The surface covered by this binder ran along exposed β-strands of an MbtH-like domain-containing protein from Streptomyces and spread onto the neighboring helix and loops. It offered backbone groups for hydrogen bonding, nonpolar patches and scattered charges. The binder was a helical minibinder of 80 residues.

Target, possibly a single domain of the protein: MVDSGRYHLLLTSDGRAVQHGWWHREEVARDKYRRWIGEYGSMPDARVTLTDDETSDVMAVWPDQQ

Starting binder: SRRLIKLIIRIQRKRIRRLRRLNRRKGLNKMKELILKILEIILDLIELIGIDSEEAFDEIVKAISKIIANNGLDELEDEQ

A model of the two together, with the target as the first chain:
């Protein structure tokens, strides 16, 4: 099995996957989470989701639920 | 929509071209260069042929991203 990083980042816009990333370290993945929000947050209905693929936990979602 | 799909392809192409540039700066790994060239060709073909299924397009984007991650190419973006 090919092994990507534990921490998965997904950017969607209008429900379409725009970009995925995987990193092995949480700190790196959280930095990318913030950067993608800054770079792509103006896309239509943009959403960024950070997931721990090992535990299946959703660690962060932007924008936050209201 | 076809406009969003074209934008996504453009974003992916820019990412791949950035990764190729970084790979050259970090001492050009020939296998990584070949993989990135193949991904760029795949994006060109997808844009030329068109994809009818949004689900198929989503899987292709995920597959391209997974190939990048599995070959250590995501780590090229981690600054100097």
């Amino acid at each position: 099995m090919v092994d990507s990083g534990r921490y998965h980042l997904l950017l969607t816009s209008d429900g379409r996957a725009v970009q995925h990333g995987w990193w092995h370290r949480e700190e790196v993945a959280r930095d990318k989470y913030r950067r993608w929000i800054g770079e792509y947050g103006s896309m239509p209905d943009a959403r960024v989701t950070l997931t721990d693929d090992e535990t299946s936990d959703v660690m962060a979602v932007w924008p936050d639920q209201q | 929509s076809r406009r969003l799909i074209k934008l996504i392809i453009r974003i992916q192409r820019k990412r791949i071209r950035r990764l190729r540039r970084l790979n050259r700066r970090k001492g050009l790994n020939k296998m990584k260069e070949l993989i990135l060239k193949i991904l760029e060709i795949i994006l060109d073909l997808i844009e030329l042929i068109g994809i009818d299924s949004e689900e198929a397009f989503d899987e292709i984007v995920k597959a391209i991203s997974k190939i990048i991650a599995n070959n250590g190419l995501d780590e090229l973006e981690d600054e100097q």

All structures and effects on binding described here came from computational prediction, with nothing measured in a laboratory.

At the start, the binder's first helix lay against target residues including V18, Y40 and M43. Its third helix ran past the target's R16, H20 and W22, and its fourth reached W23, V28 and K32. Each round made one change to the parent, meaning the best design up to that point.

In the first round, after E54W, the binder was predicted to bind about as before. The glutamate, in the third helix, had formed a salt bridge with target R16 and hydrogen-bonded to it through its own backbone. Tryptophan lost these bonds but still rested against the arginine. Aromatic rings can interact favorably with arginine, which may have offset the loss. The parent kept E54.

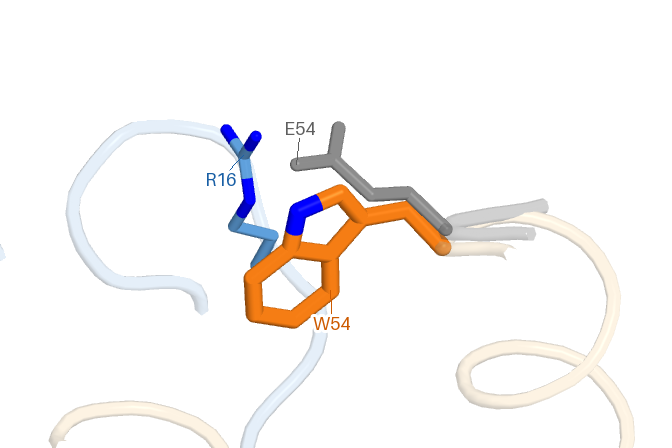
E54W beside target R16, with the old side chain in gray, the new one in orange and the target in blue. In every panel, a dashed line is a polar contact in that particular model; only those that persist from model to model count as bonds in the text.

The modelled affinity conferred by D78E roughly equaled the parent's. In the fourth helix, both acids leaned on target V28, so lengthening the side chain left a charge beside a nonpolar partner. Elsewhere, binder D58 gained a hydrogen bond to the backbone of target A17, and binder V61 settled against that same alanine, without evident benefit. The change was dropped.

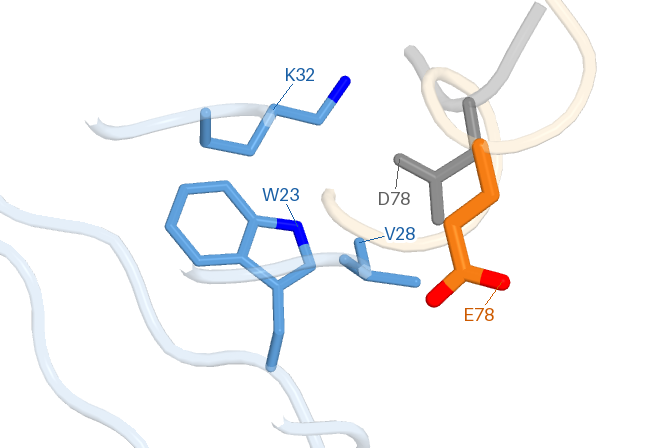
D78E with target W23, V28 and K32.

The E75D variant was built next and was predicted to be neither stronger nor weaker than the parent. This fourth-helix glutamate had only grazed target H24, and the shorter aspartate only grazed W23. With so little contact either way, there was probably little at stake, and E75 stayed.

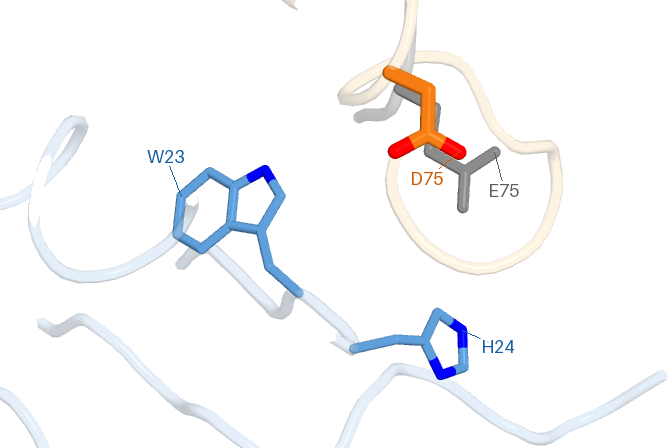
E75D near target W23 and H24.

It seemed from the model that K62I left affinity lower. In the third helix, isoleucine lay against target H20 just as lysine had, so the contacts did not explain the decline. A rigid, branched side chain may have suited the site less than a long, flexible one. Lysine was retained.

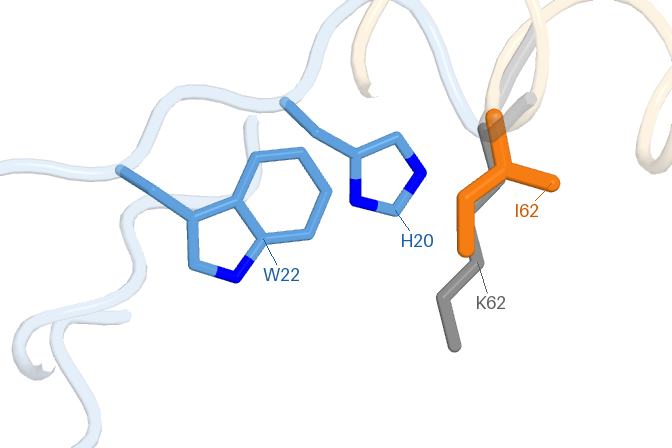
K62I with target H20 and W22.

D78W was likely a wash for predicted binding. Tryptophan preserved the contact with target V28 and extended to target D31. Reaching more of the surface brought no clear advantage, and the starting design remained the parent.

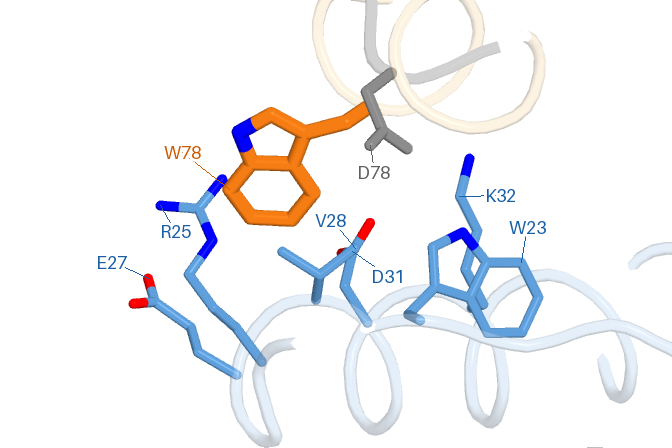
D78W among target residues including V28, D31 and K32.

After D78A, the binder was expected to bind more tightly. Alanine still met target V28, and the contacts of binder D58 and V61 with target A17 appeared again. Those had also accompanied the neutral D78E, so they were unlikely to be the whole explanation. Perhaps a methyl group suited the valine because it brought neither the charge of the acids nor the bulk of tryptophan. The D78A design became the parent.

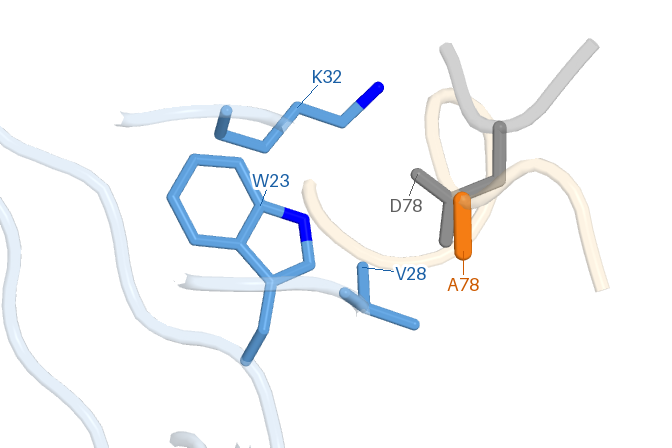
D78A with target W23, V28 and K32.

The computed affinity conferred by L4F trailed far behind that of the new parent. Near the start of the first helix, phenylalanine touched target S13 and R16, as leucine had, but the binder's contacts with target A17 disappeared. The larger ring may have disturbed how the helices sat on the strand, although the contacts hardly accounted for so large a drop. L4 was kept.

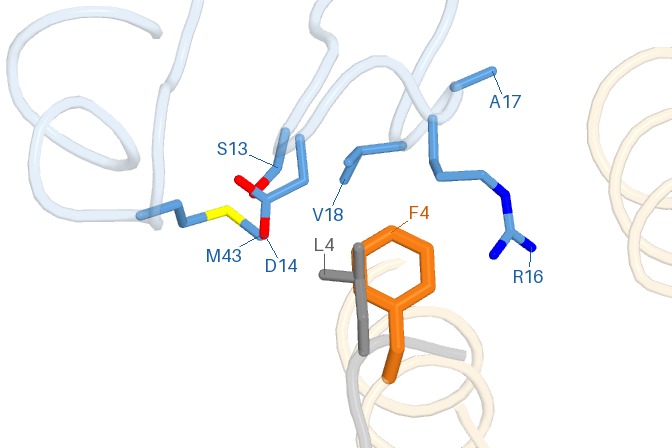
L4F among target residues including S13, R16 and A17.

The R15L variant, made from the same parent, was predicted to be a much weaker binder. From the first helix, arginine had lain along target Q19 and hydrogen-bonded to the backbone of target H20. Leucine, whose side chain cannot form such a bond, merely brushed Q19. The salt bridge to target E39 also shifted from binder K14 to R18, and the contacts with target A17 were lost. The change was discarded.

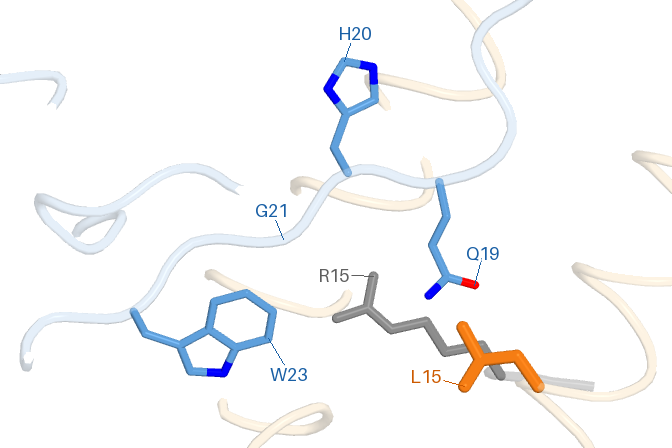
R15L with target Q19, H20, G21 and W23.

G72M appeared to leave predicted affinity lower. The glycine sat in a binder loop, in faint contact with target V2, whereas methionine found no lasting partner. Binder A69 also parted from target S4, and the contacts with target A17 went. Glycine permits backbone angles that other residues resist, so its value may have lain in shaping the loop. It stayed in the parent.

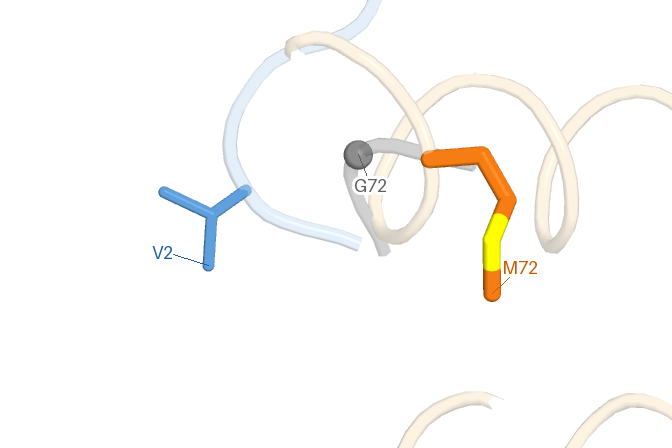
G72M near target V2.

R15Q was likely a major setback for modelled binding. Glutamine can donate hydrogen bonds, yet it did not reproduce the bond to the backbone of target H20 and scarcely reached Q19. Polarity alone seemed insufficient without arginine's length or charge. A new salt bridge between binder E77 and target K32 did not make up the difference, and the parent stood.

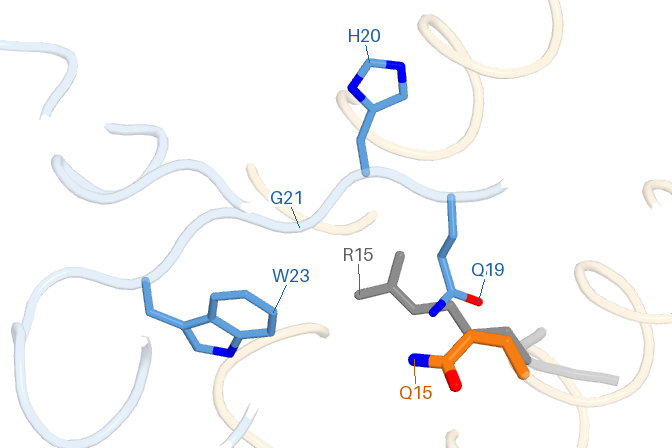
R15Q with target Q19, H20, G21 and W23.

After I11D, the binder was predicted to bind far more loosely. This first-helix isoleucine had nestled among target V18, Y40 and M43, while aspartate kept only a glancing contact with Y40. A carboxylate is costly to strip of water, and a hydrophobic patch offers little in return, which probably explained the loss. The salt bridge from binder K14 to target E39 also vanished. The change was not kept.

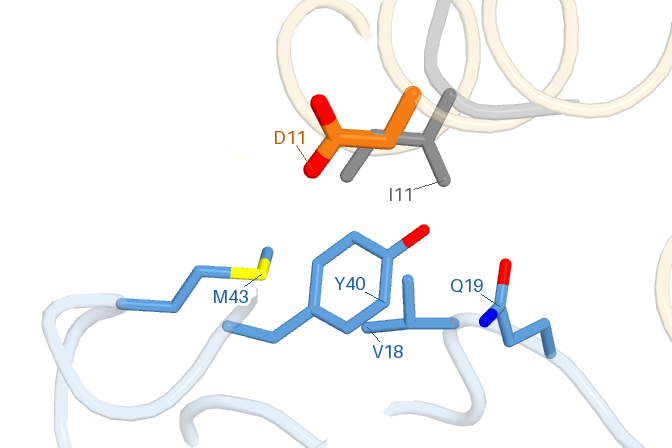
I11D with target V18, Q19, Y40 and M43.

The expected affinity with A78F fell short of the parent's. Phenylalanine still touched target V28, but the contacts with target A17 were lost, and binder D74 no longer fitted closely against target W22. Together with the tryptophan result, this suggested that removing the charge at position 78 paid off best when the replacement was small. Alanine was carried forward.

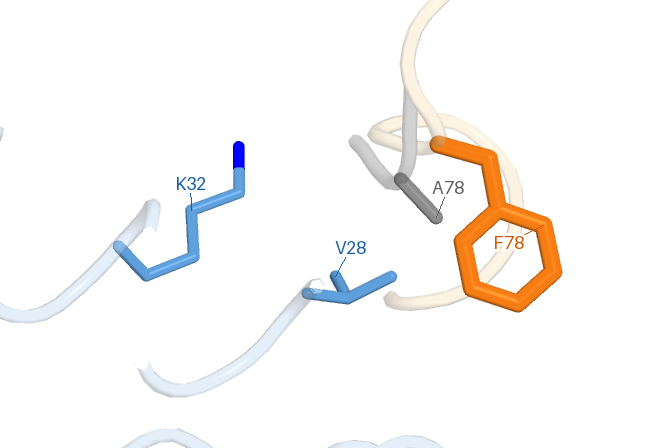
A78F with target V28 and K32.

Built from the parent, the I11L variant was computed to be the weaker binder. Leucine held on to target Y40 and M43 but lost V18, and the binder's contacts with neighboring A17 went too. Because leucine and isoleucine differ only in branching, the patch apparently selected for shape as well as hydrophobicity. The penalty was milder than with aspartate, but I11 remained.

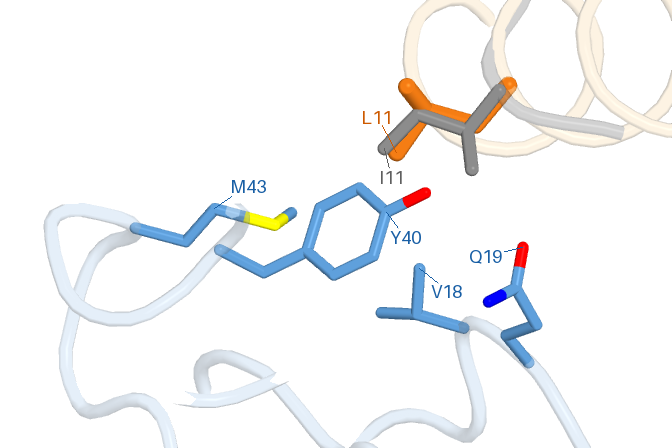
I11L with target V18, Q19, Y40 and M43.

The prediction suggested that R15S left affinity much lower. Serine made only marginal contact with target Q19 and no bond to the backbone of H20. Nonpolar, amide and small hydroxyl side chains had now all lost that bond and all fared badly, pointing to arginine's long reach to the strand as the feature that mattered. The parent kept R15.

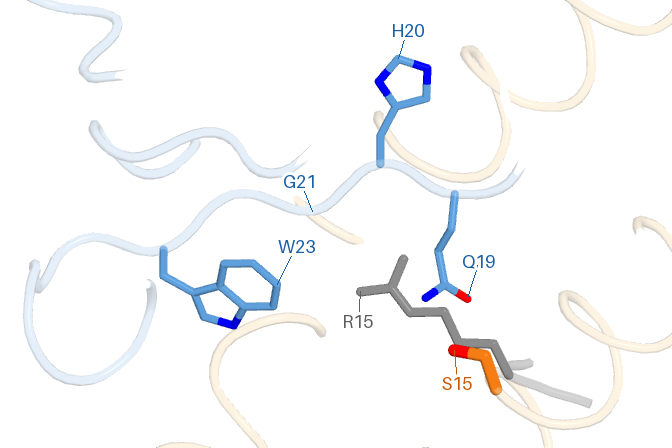
R15S with target Q19, H20, G21 and W23.

D74R was likely a large step backward in predicted affinity. In the parent, this fourth-helix aspartate fitted against target G21, W22 and W23, hydrogen-bonded to the backbone of W22, and used its own backbone to bond with W23. Arginine stayed beside W23 but bonded instead to target H24 and the backbone of S4. The new bonds apparently could not replace the old ones, and the change was set aside.

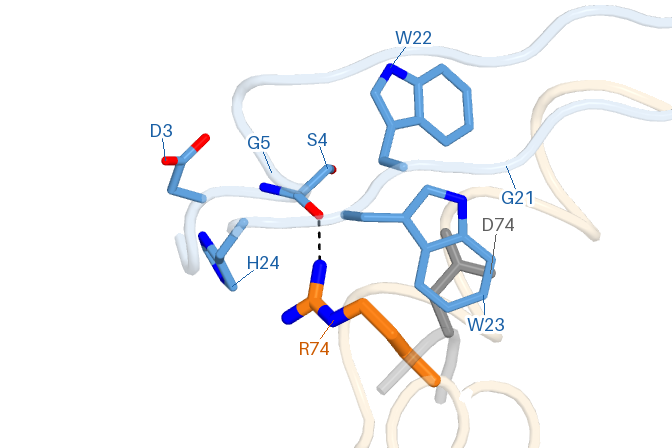
D74R among target residues including S4, W22, W23 and H24.

After D74I, the binder was expected to hold the target more loosely. Isoleucine rested against target W23 and H24 but lacked the aspartate's hydrogen bonds to W22 and W23. Even beside these tryptophans, nonpolar contact seemed a poor substitute for well-placed polar bonds. The parent was unchanged.

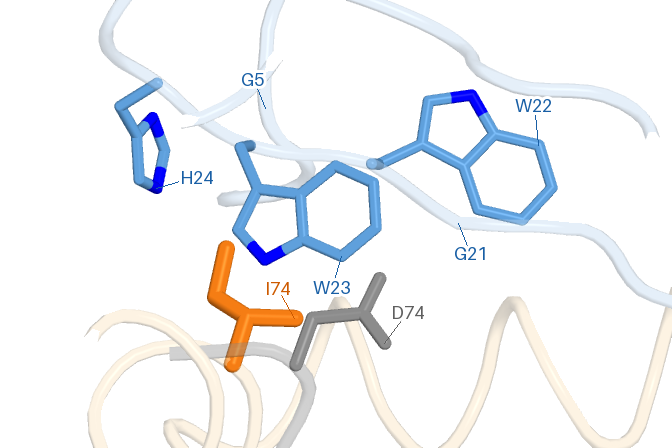
D74I with target G5, G21, W22, W23 and H24.

The predicted affinity conferred by D74N exceeded that of the parent. Asparagine, close to aspartate in shape, preserved the hydrogen bonds to target W22 and W23 and added one to the backbone of S4. Its amide can donate as well as accept, which plausibly let it link these parts of the target, whereas arginine had reached S4 while giving up W22. Binder K62 also gained contact with target W22, and binder S65 a bond to the backbone of target H20, but both had done so with D74R and D74I too. The change was kept.

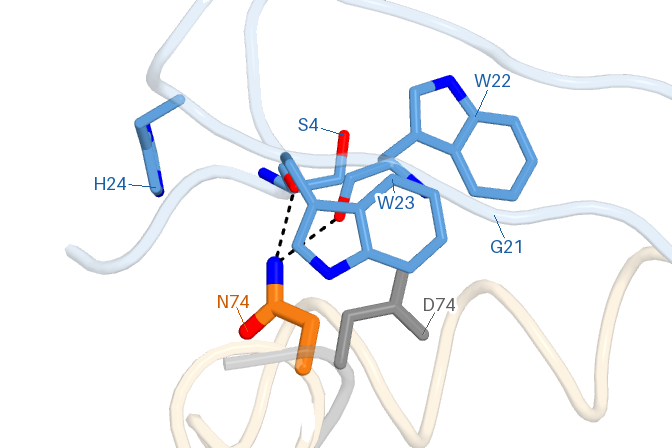
D74N with target S4, G21, W22, W23 and H24.

The best design overall combined D78A and D74N and was predicted to bind far better than the starting binder, with a confidently modelled interface.

Final binder: SRRLIKLIIRIQRKRIRRLRRLNRRKGLNKMKELILKILEIILDLIELIGIDSEEAFDEIVKAISKIIANNGLNELEAEQ

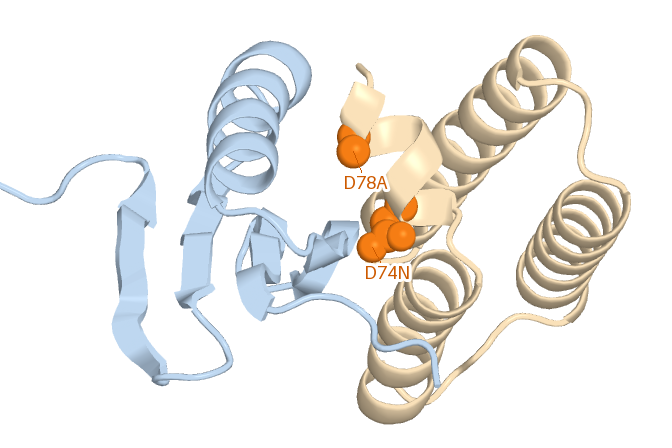
The final complex, with the target in pale blue, the binder in pale orange and the side chains of binder N74 and A78 as orange spheres.

Taken together, the predictions favored a binder that hydrogen-bonded to the target's exposed backbone and closely fitted its hydrophobic patch. In the first helix, that meant isoleucine at position 11, against target V18, Y40 and M43, and arginine at 15, reaching the backbone of target H20. In the fourth, it meant asparagine at 74, linking the backbones of target S4 and W22, and a small, uncharged alanine at 78, beside target V28. Binder positions 54 and 75 each tolerated the one replacement tried, while L4, K62 and G72 were better left as they were. The changes to avoid, by these predictions, were an acid or altered branching at 11, a shorter neutral residue at 15, arginine or isoleucine at 74, and an aromatic ring at 4 or in place of the alanine at 78.